The binder covers a surface of the glycerol operon regulatory protein made mostly of loops, where exposed backbone and polar side chains lie beside nonpolar prolines and isoleucines. A few strand and helix residues complete the site on this Pseudomonadota target.

Target sequence: MATRPSSGKRNADHTPAPPPRRRGIQSIEVGGKILLALLEHSSALPLGALAKAAGMSGANAHAYLVSYGNLGLVRQDPNTGEYELGPLALQLGLAALHRLDPIKIAVPMTREFAERTGQTIAIAVLGNLGPVIVHLHESNYPIHVNMRTGTVMSLTNTATGKVFAALLPPKKIESLLHEDHLRLGSVPSLGKTEKFERTLREVRQRGIARAVGDPIPGINGLSAPVFDSNGNVVLVITAIGAAGVFDVRWTSPLIDDLKRCADAISAELGWQNRDVRATRQG

Starting minibinder, 92 residues: MKKEEVLEILEAQDDPETAENTVNFYRMLAEEGRFPPEAREEVERFIEEFERLLRKYKASGGSEEALREIQRLQAEFYVFASEMLGGIPYPV

A model of the two together, with the target as the first chain:
């Protein structure tokens, strides 16, 4: 009752708000529950279990499974009689994976974060010489520093760099840290190396890095990783603001807000959040 | 931002590691040629004095007096660097 269905040929996308729920083809939506059930299970399922997981009778499930079998979206194992995703599902997944653009996905989602929280947010990738800002949404609140895309920054003096350093393979990090030493004339001492490693362990543990008035006094930053379907970090998003208005204490709701934004982008890239799937191995 | 405002921020932070990171950031900007040539001598003087004060701070076991010397130098240089750079660049 909260939404009223409307007939299918209306130009509902022009309505300002609130739009009614768009009417689709109900049998496709109902049958889709079978595909979702197969997606959520790690093994093939017999008809009865699949029907139960999809919330329908065995007779109804079987009718959909015949159609999905004809399309190749589902296959039935000839030895066990169980159902699993079929070769068309694999082809559709691979095609979608090849078209993903992490920056294109991240831009509107970080814009939403910036508009909702009032904070500046940047998207960074790892370039050959270190982290590079490739997109920036500036807040409505001015801060007295200049930010620009294209600047290469070190792994050691930024929250963004610390996220990459915590999550990339050690050989890659070693090479980039050597470049930082050559460029900056310094490399962390043995004691600073131990402190840096503790910092990286904390980043891995918390899933986020922060900069508290560091390296620029009065400017705070929070950085969170974005993962692809293989679990590799492909972007880092960083929220930035003046210390007086950007609370980065570990109890701040902005910590969870930024992590949720990063996790939502990762989900669009096919990543499965391990914390949500506590039964998953590995 | 005025020197006094920067000093208040630095005093509230109370962290000499942040000061060392600031020096490294300014050194990076200098190595990248971001400071104008007429600023070179002052940047070098700041880095040398900053390193001297950091060594003094560490030798004292972290005295509050030594930390305040570092903070005053940072506030002075922030104003100079902001003018020379047309605003402080922020690393991500």
């Amino acid at each position: 009752m909260a939404t009223r269905p409307s007939s299918g040929k209306r130009n509902a996308d022009h309505t300002p708000a609130p739009p009614p729920r768009r009417r689709g083809i109900q049998s496709i939506e109902v049958g889709g529950k079978i595909l979702l059930a197969l997606l959520e299970h790690s093994s093939a399922l017999p008809l009865g279990a699949l029907a139960k997981a999809a919330g329908m009778s065995g007779a109804n499930a079987h009718a959909y499974l015949v159609s999905y079998g004809n399309l190749g979206l589902v296959r039935q194992d000839p030895n066990t009689g169980e159902y699993e995703l079929g070769p068309l599902a694999l082809q559709l997944g691979l095609a979608a994976l090849h078209r993903l653009d992490p920056i294109k996905i991240a831009v509107p989602m970080t814009r939403e974060f910036a508009e909702r929280t009032g904070q500046t947010i940047a998207i960074a990738v790892l370039g050959n010489l270190g982290p590079v800002i490739v997109h920036l949404h500036e807040s409505n609140y001015p801060i007295h520093v200049n930010m620009r895309t294209g600047t290469v920054m070190s792994l050691t003096n930024t929250a963004t760099g610390k996220v990459f350093a915590a999550l990339l393979p050690p050989k890659k990090i070693e090479s980039l840290l050597h470049e930082d030493h050559l460029r900056l004339g310094s490399v962390p001492s043995l004691g600073k190396t131990e402190k840096f490693e503790r910092t990286l362990r904390e980043v891995r543990q918390r899933g986020i890095a922060r900069a508290v008035g560091d390296p620029i006094p009065g400017i705070n930053g929070l950085s969170a990783p974005v993962f692809d379907s293989n679990g590799n970090v492909v972007l880092v998003i960083t929220a930035i603001g003046a210390a007086g208005v950007f609370d980065v204490r570990w109890t701040s709701p902005l910590i969870d807000d930024l992590k949720r934004c990063a996790d939502a982008i990762s989900a669009e890239l096919g990543w499965q959040n391990r914390d949500v799937r506590a039964t998953r191995q590995g | 931002m005025k020197k006094e405002e920067v000093l208040e921020i630095l005093e509230a932070q109370d962290d000499p590691e942040t000061a060392e990171n600031t020096v490294n950031f300014y050194r990076m900007l200098a190595e990248e040629g971001r400071f104008p040539p007429e600023a070179r001598e002052e940047v070098e003087r700041f880095i040398e004095e900053f390193e001297r004060l950091l060594r003094k701070y560490k030798a004292s076991g972290g005295s509050e007096e030594a930390l305040r010397e570092i903070q005053r130098l940072q506030a002075e240089f922030y104003v100079f660097a902001s003018e020379m750079l047309g605003g402080i660049p922020y690393p991500v």

All structures and effects on binding described here are computed, and none has been measured. Each step mutates the parent, meaning the best design so far.

## Step 1: Helix 2 and the terminal valine

What does E20L + E32K + V92F do? It is expected to reduce affinity sharply, so the parent stays. Binder V92 rests against target I133 and T238, where phenylalanine may be too bulky. Binder E32 forms a salt bridge with target R183, which lysine would repel, while E20 has no stable contact. The variant cannot be placed reliably, so both explanations are inferences.

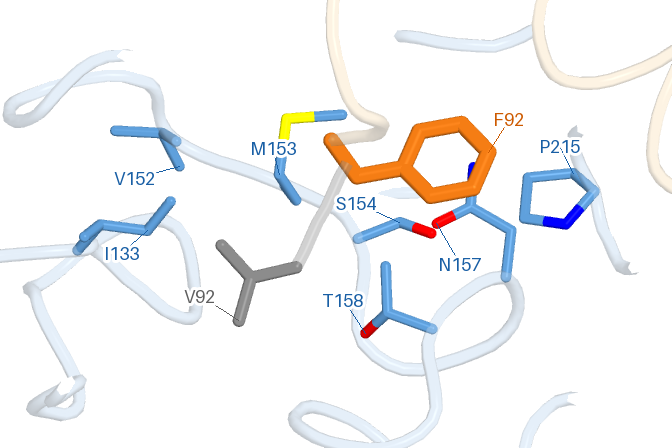
V92F overlaid on the parent's pose, with the old side chain gray, the new one orange and target residues, including I133 and M153, blue. Each close-up shows one of several predicted models, with close polar atoms joined by dashes; the text counts only contacts that most of the models share.

## Step 2: A ring and a glycine

How does F25H + G86Q fare? A large loss of affinity is predicted, and the pair is dropped. Binder F25 lies against target P215 and I216, a nonpolar patch that may suit histidine less well. Binder G86 makes a backbone hydrogen bond to target N146, possibly relying on glycine's flexibility. No dependable pose emerges to test either idea.

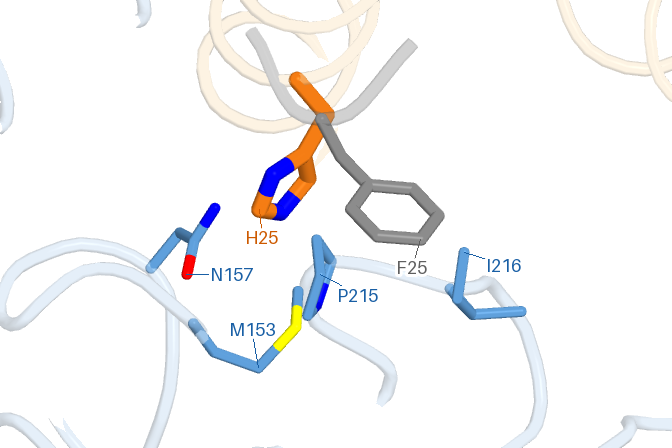
F25H overlaid on the parent's pose, near target P215 and I216.

## Step 3: Two tyrosines

What follows from Y26F + Y90H? The pair is expected to enhance affinity and is carried forward. Binder H90 keeps tyrosine's packing against target I216, I219 and I240 and its backbone bond to N146, gives up V145 and M147, and adds a backbone bond to H144. Neither residue at binder position 26 makes a lasting contact here.

Elsewhere, binder R34 gains target N146 and R148, and binder Y78 gains target I216, while binder G86 and I88 lose their bonds to N146. The smaller ring may let the binder's tail settle differently, but either mutation could be responsible.

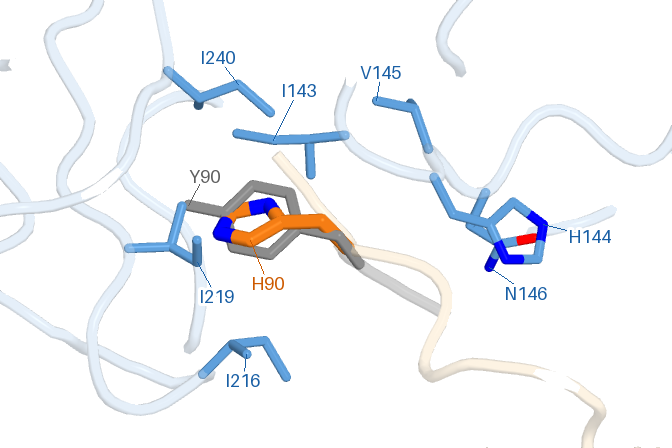
Y90H among target H144, N146, I216, I219 and I240.

## Step 4: Two new charges

What about F25R + P89D? Predicted affinity falls steeply, and the parent stands. Binder F25 contacts target I216, and binder P89 contacts target H144 and N146. With no reliable pose, we can only infer that arginine suits the nonpolar patch poorly, or that losing proline loosens the tail.

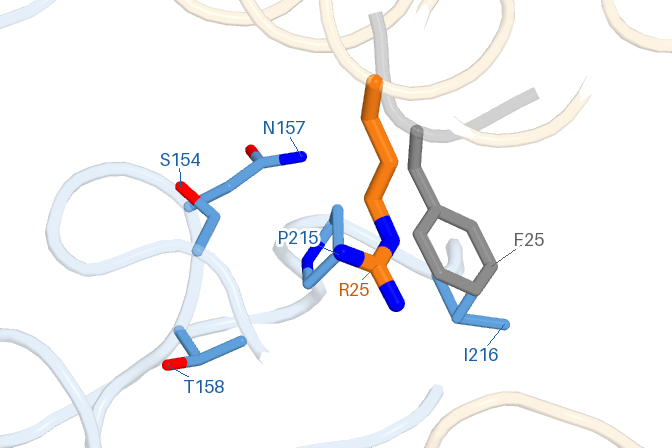
F25R overlaid on the parent's pose, near target N157, P215 and I216.

## Step 5: The first residue and helix 4

How does M1V + Y78E compare? It is expected to reduce affinity greatly and is discarded. Binder M1 only grazes target P217, whereas Y78 lies against both I216 and P217. Replacing that ring with a charge beside nonpolar residues seems the likelier cause, though the variant has no trustworthy pose.

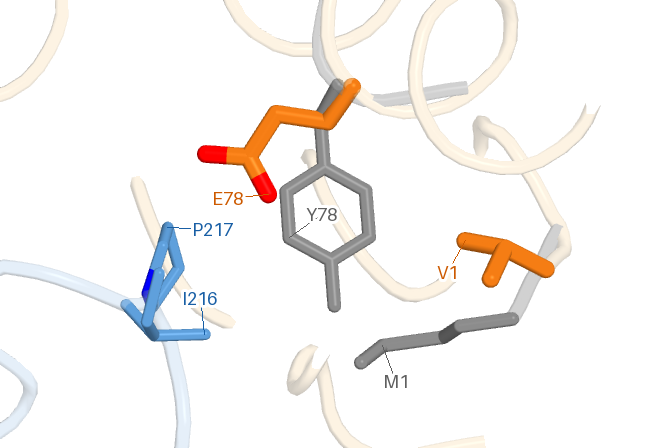
Y78E and M1V overlaid on the parent's pose, with target I216 and P217.

## Step 6: Around the first two helices

What does Q13E + D14G + E31A bring? Affinity is expected to rise, making this the new parent. Binder Q13 only brushes target G213 and P217, but E13 hydrogen bonds to the backbone of target G218, as a carboxylate readily can. Binder position 14 stays out of steady contact, A31 sheds glutamate's faint contacts around target L184, and Y78 loses target I216. The new bond may help, but its effect is not isolated.

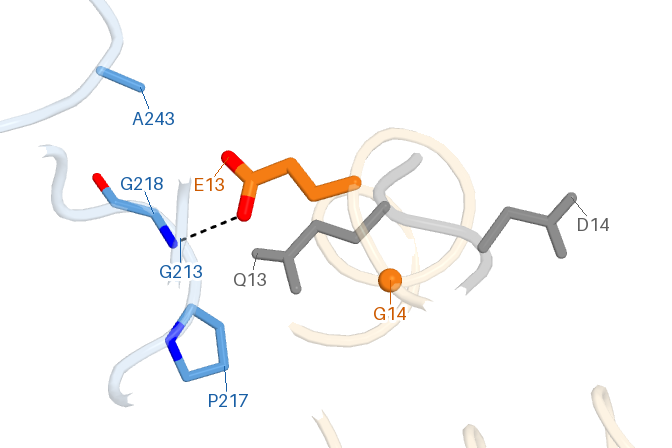
Q13E and D14G near target G213, P217 and G218.

## Step 7: Two larger side chains

What happens with T22L + V92W? The prediction is much weaker binding, so neither is kept. Binder T22 hydrogen bonds to the backbone of target P215, which leucine's side chain cannot do. Binder V92 fits among target I133, V145 and T238, with its backbone bonded to T160. Tryptophan, like phenylalanine, may overfill that space, although the variant's placement is uncertain.

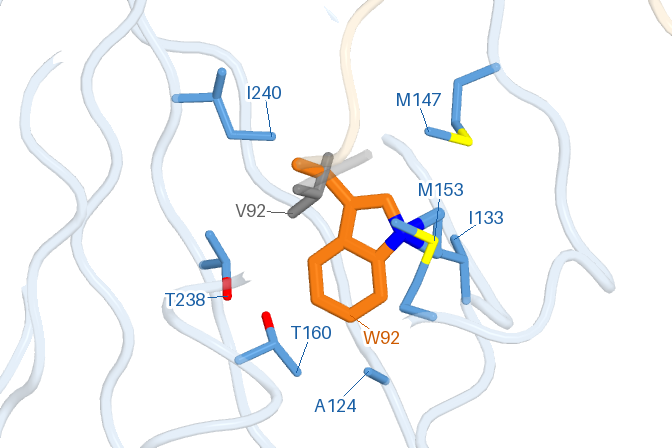
V92W with target I133, M153, T160 and T238.

## Step 8: Helices 1 and 4

What is the effect of K3L + L73I? It is expected to enhance affinity, and both mutations join the parent. Neither position has a steady target contact before or after, so any effect is presumably indirect. Binder L29 now meets target N146, while binder Y78 regains target I216 and bonds to the P217 backbone. Binder I88 and P91 lose target I216, and E13 loses its bond to target G218, which therefore seems dispensable.

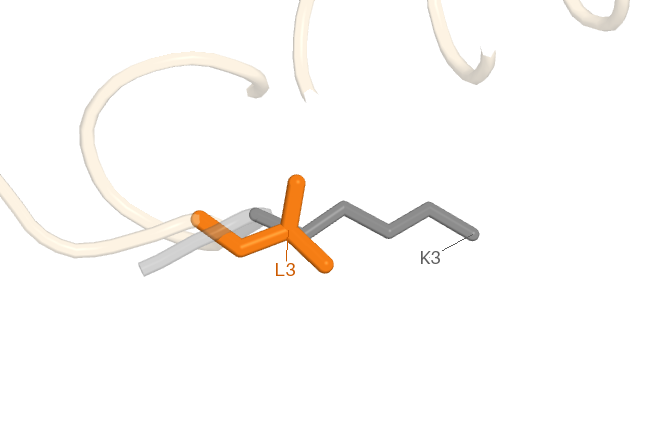
K3L, with no target residue near enough to draw.

## Step 9: Glutamates to arginines

How does E11R + E83R turn out? Predicted affinity is essentially unchanged, and the parent is retained. Neither position engages the target with either charge. Binder E17 gains packing against target K195, while binder I88 loses target Y141.

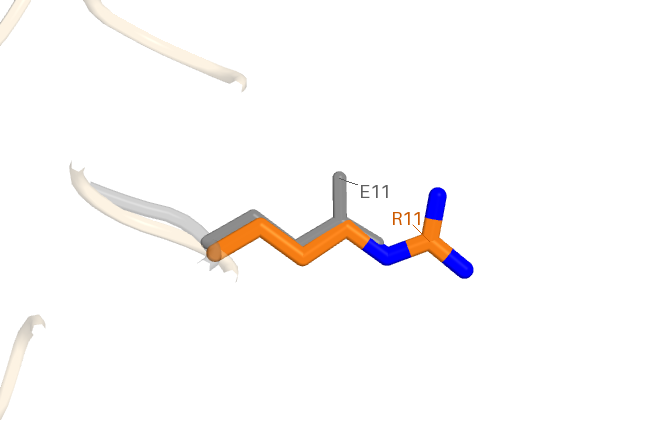
E11R, with no target residue within drawing range.

## Step 10: Helix 3 and the tail

What comes of E48R + H90F + P91F? It is expected to reduce affinity markedly and is set aside. Binder F90 touches target V145, M147 and I240, but lacks histidine's backbone bonds to H144 and N146 and its contacts with I216 and I219. Binder F91 trades target P215 for T151 and M153, position 48 stays off the interface, and the pose shifts. Since position 90 has held tyrosine, ring size there is unlikely to be the whole explanation. The two rings together may displace the tail.

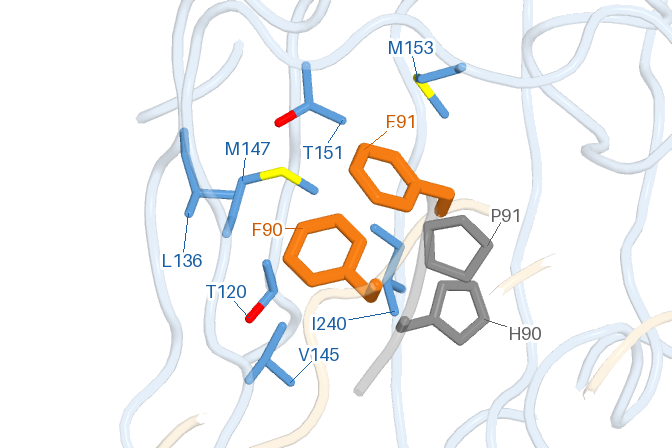
H90F and P91F near target V145, M147, T151, M153 and I240.

## Step 11: Helix 2 and the next loop

Where does L29R + R34P lead? Modelled affinity drops heavily, leaving the parent in place. Binder L29 and R34 both touch target N146, and R34 also bonds to its backbone. Proline cannot donate that bond, and R29 may bring unwelcome positive charge near target R148. No convincing pose is available to check this.

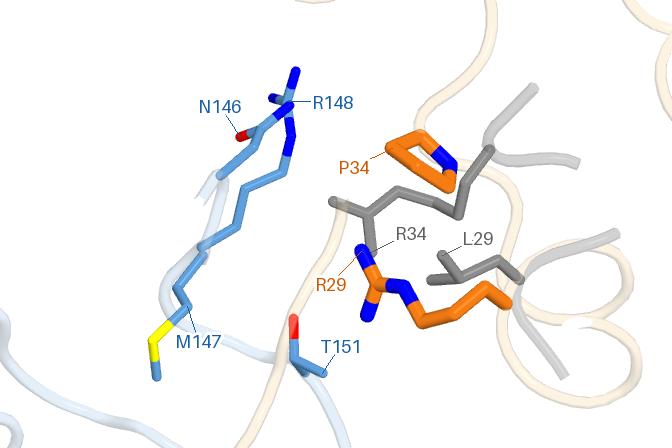
R34P and L29R near target N146 and R148.

## Step 12: A charge and a hydroxyl

What does R34E + Y78F change? It is expected to reduce affinity severely and is not adopted. Binder E34 forms a salt bridge with target R148, replacing a close pair of like charges, but loses N146. Binder F78 lies against target I216 and P217 but has no hydroxyl to bond to the P217 backbone. The pose also shifts. An attractive new charge pair apparently need not make up for lost hydrogen bonds.

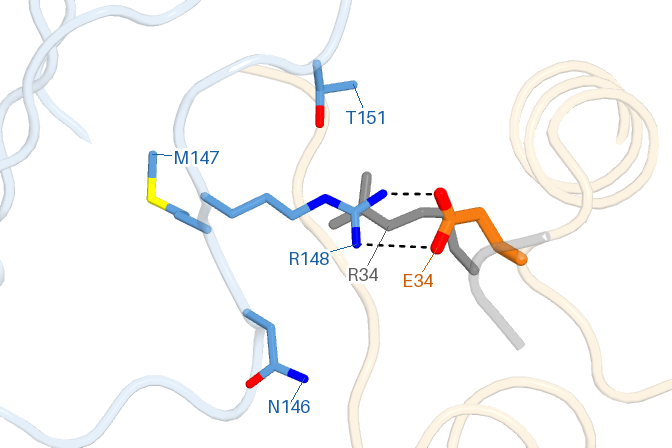
R34E beside target N146 and R148.

## Step 13: A valine and two helix 4 neighbors

How does V6I + E83R + M84Q perform? It is expected to enhance affinity and becomes the parent. None of these positions holds a target contact before or after. Elsewhere, binder E32 and R34 gain hydrogen bonds to target N146 and H144 respectively, while binder L29 leaves N146. E83R is also part of the neutral step 9, which hints at the other two mutations, but the contacts offer no direct explanation.

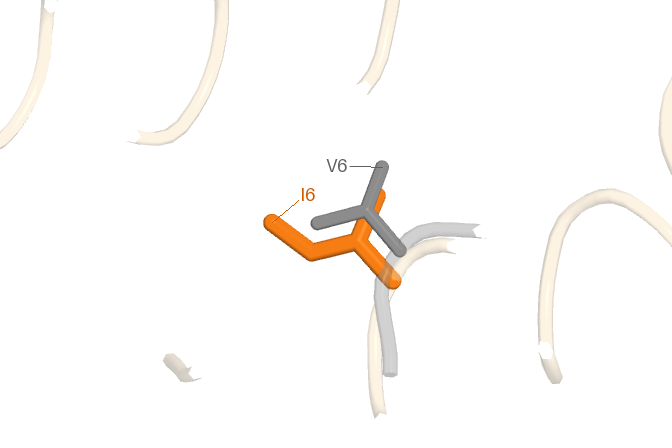
V6I, with no target residue close enough to show.

## Step 14: Two loops and helix 4

What results from R34Y + Y78V + P89S? Affinity is predicted to fall, so the parent remains. Binder Y34 exchanges arginine's bonds to target H144 and N146 for packing and a hydrogen bond at R148. Binder V78 scarcely reaches target P217, losing tyrosine's packing and hydrogen bond. Binder S89 gains a bond to target N146 as binder E32 loses one. The losses plausibly outweigh the gains, though no single mutation can be blamed.

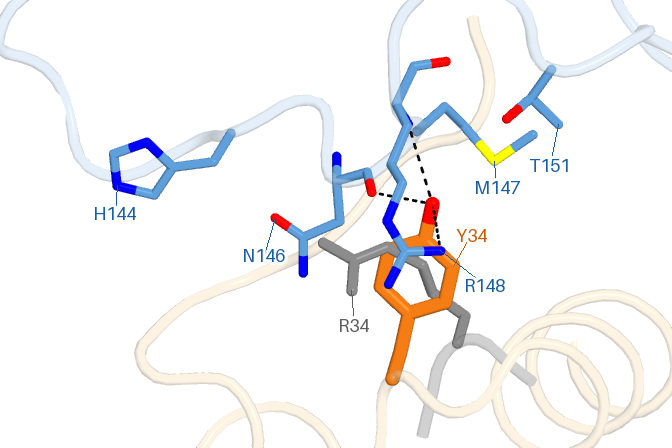
R34Y near target H144, N146 and R148.

## What the target wants

The best design comes from step 13 and is expected to bind far more strongly than the start. It carries K3L + V6I + Q13E + D14G + Y26F + E31A + L73I + E83R + M84Q + Y90H.

Final sequence: MKLEEILEILEAEGDPETAENTVNFFRMLAAEGRFPPEAREEVERFIEEFERLLRKYKASGGSEEALREIQRIQAEFYVFASRQLGGIPHPV

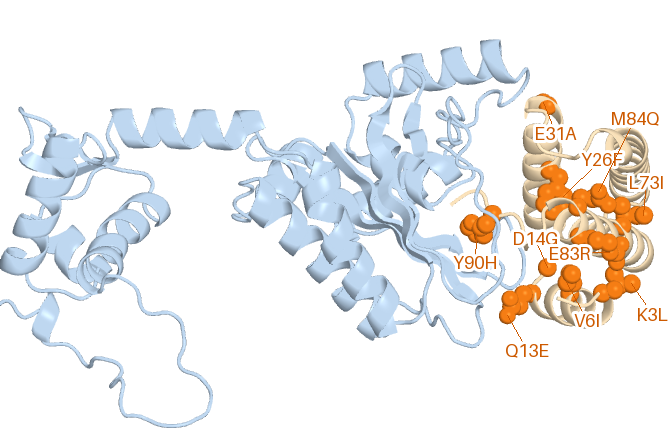
The final complex, with the target pale blue, the binder pale orange and side chains that differ from the start as orange spheres.

The predictions favor surrounding the target's P215, I216 and P217 with nonpolar side chains: binder I9 and L10, and aromatic F25, F26 and Y78. The hydroxyls of binder T22 and Y78 bond to that loop's backbone. Binder N21 and E17 add polar pairings with target D214 and K195, and binder E32 and R34 supply hydrogen bonds around target N146.

In the tail, they favor binder I88 and H90 pairing backbones with the target around H144, proline at 91 against target T158 and P215, and a compact valine at 92 beside target I133 and T238. Modest mutations outside the interface can also improve predicted affinity.

Because the mutations come in groups, each warning is an inference. The predictions disfavor polar or charged residues at binder position 25, replacing T22, R34 or Y78, paired phenylalanines at 90 and 91, and bulky rings at 92.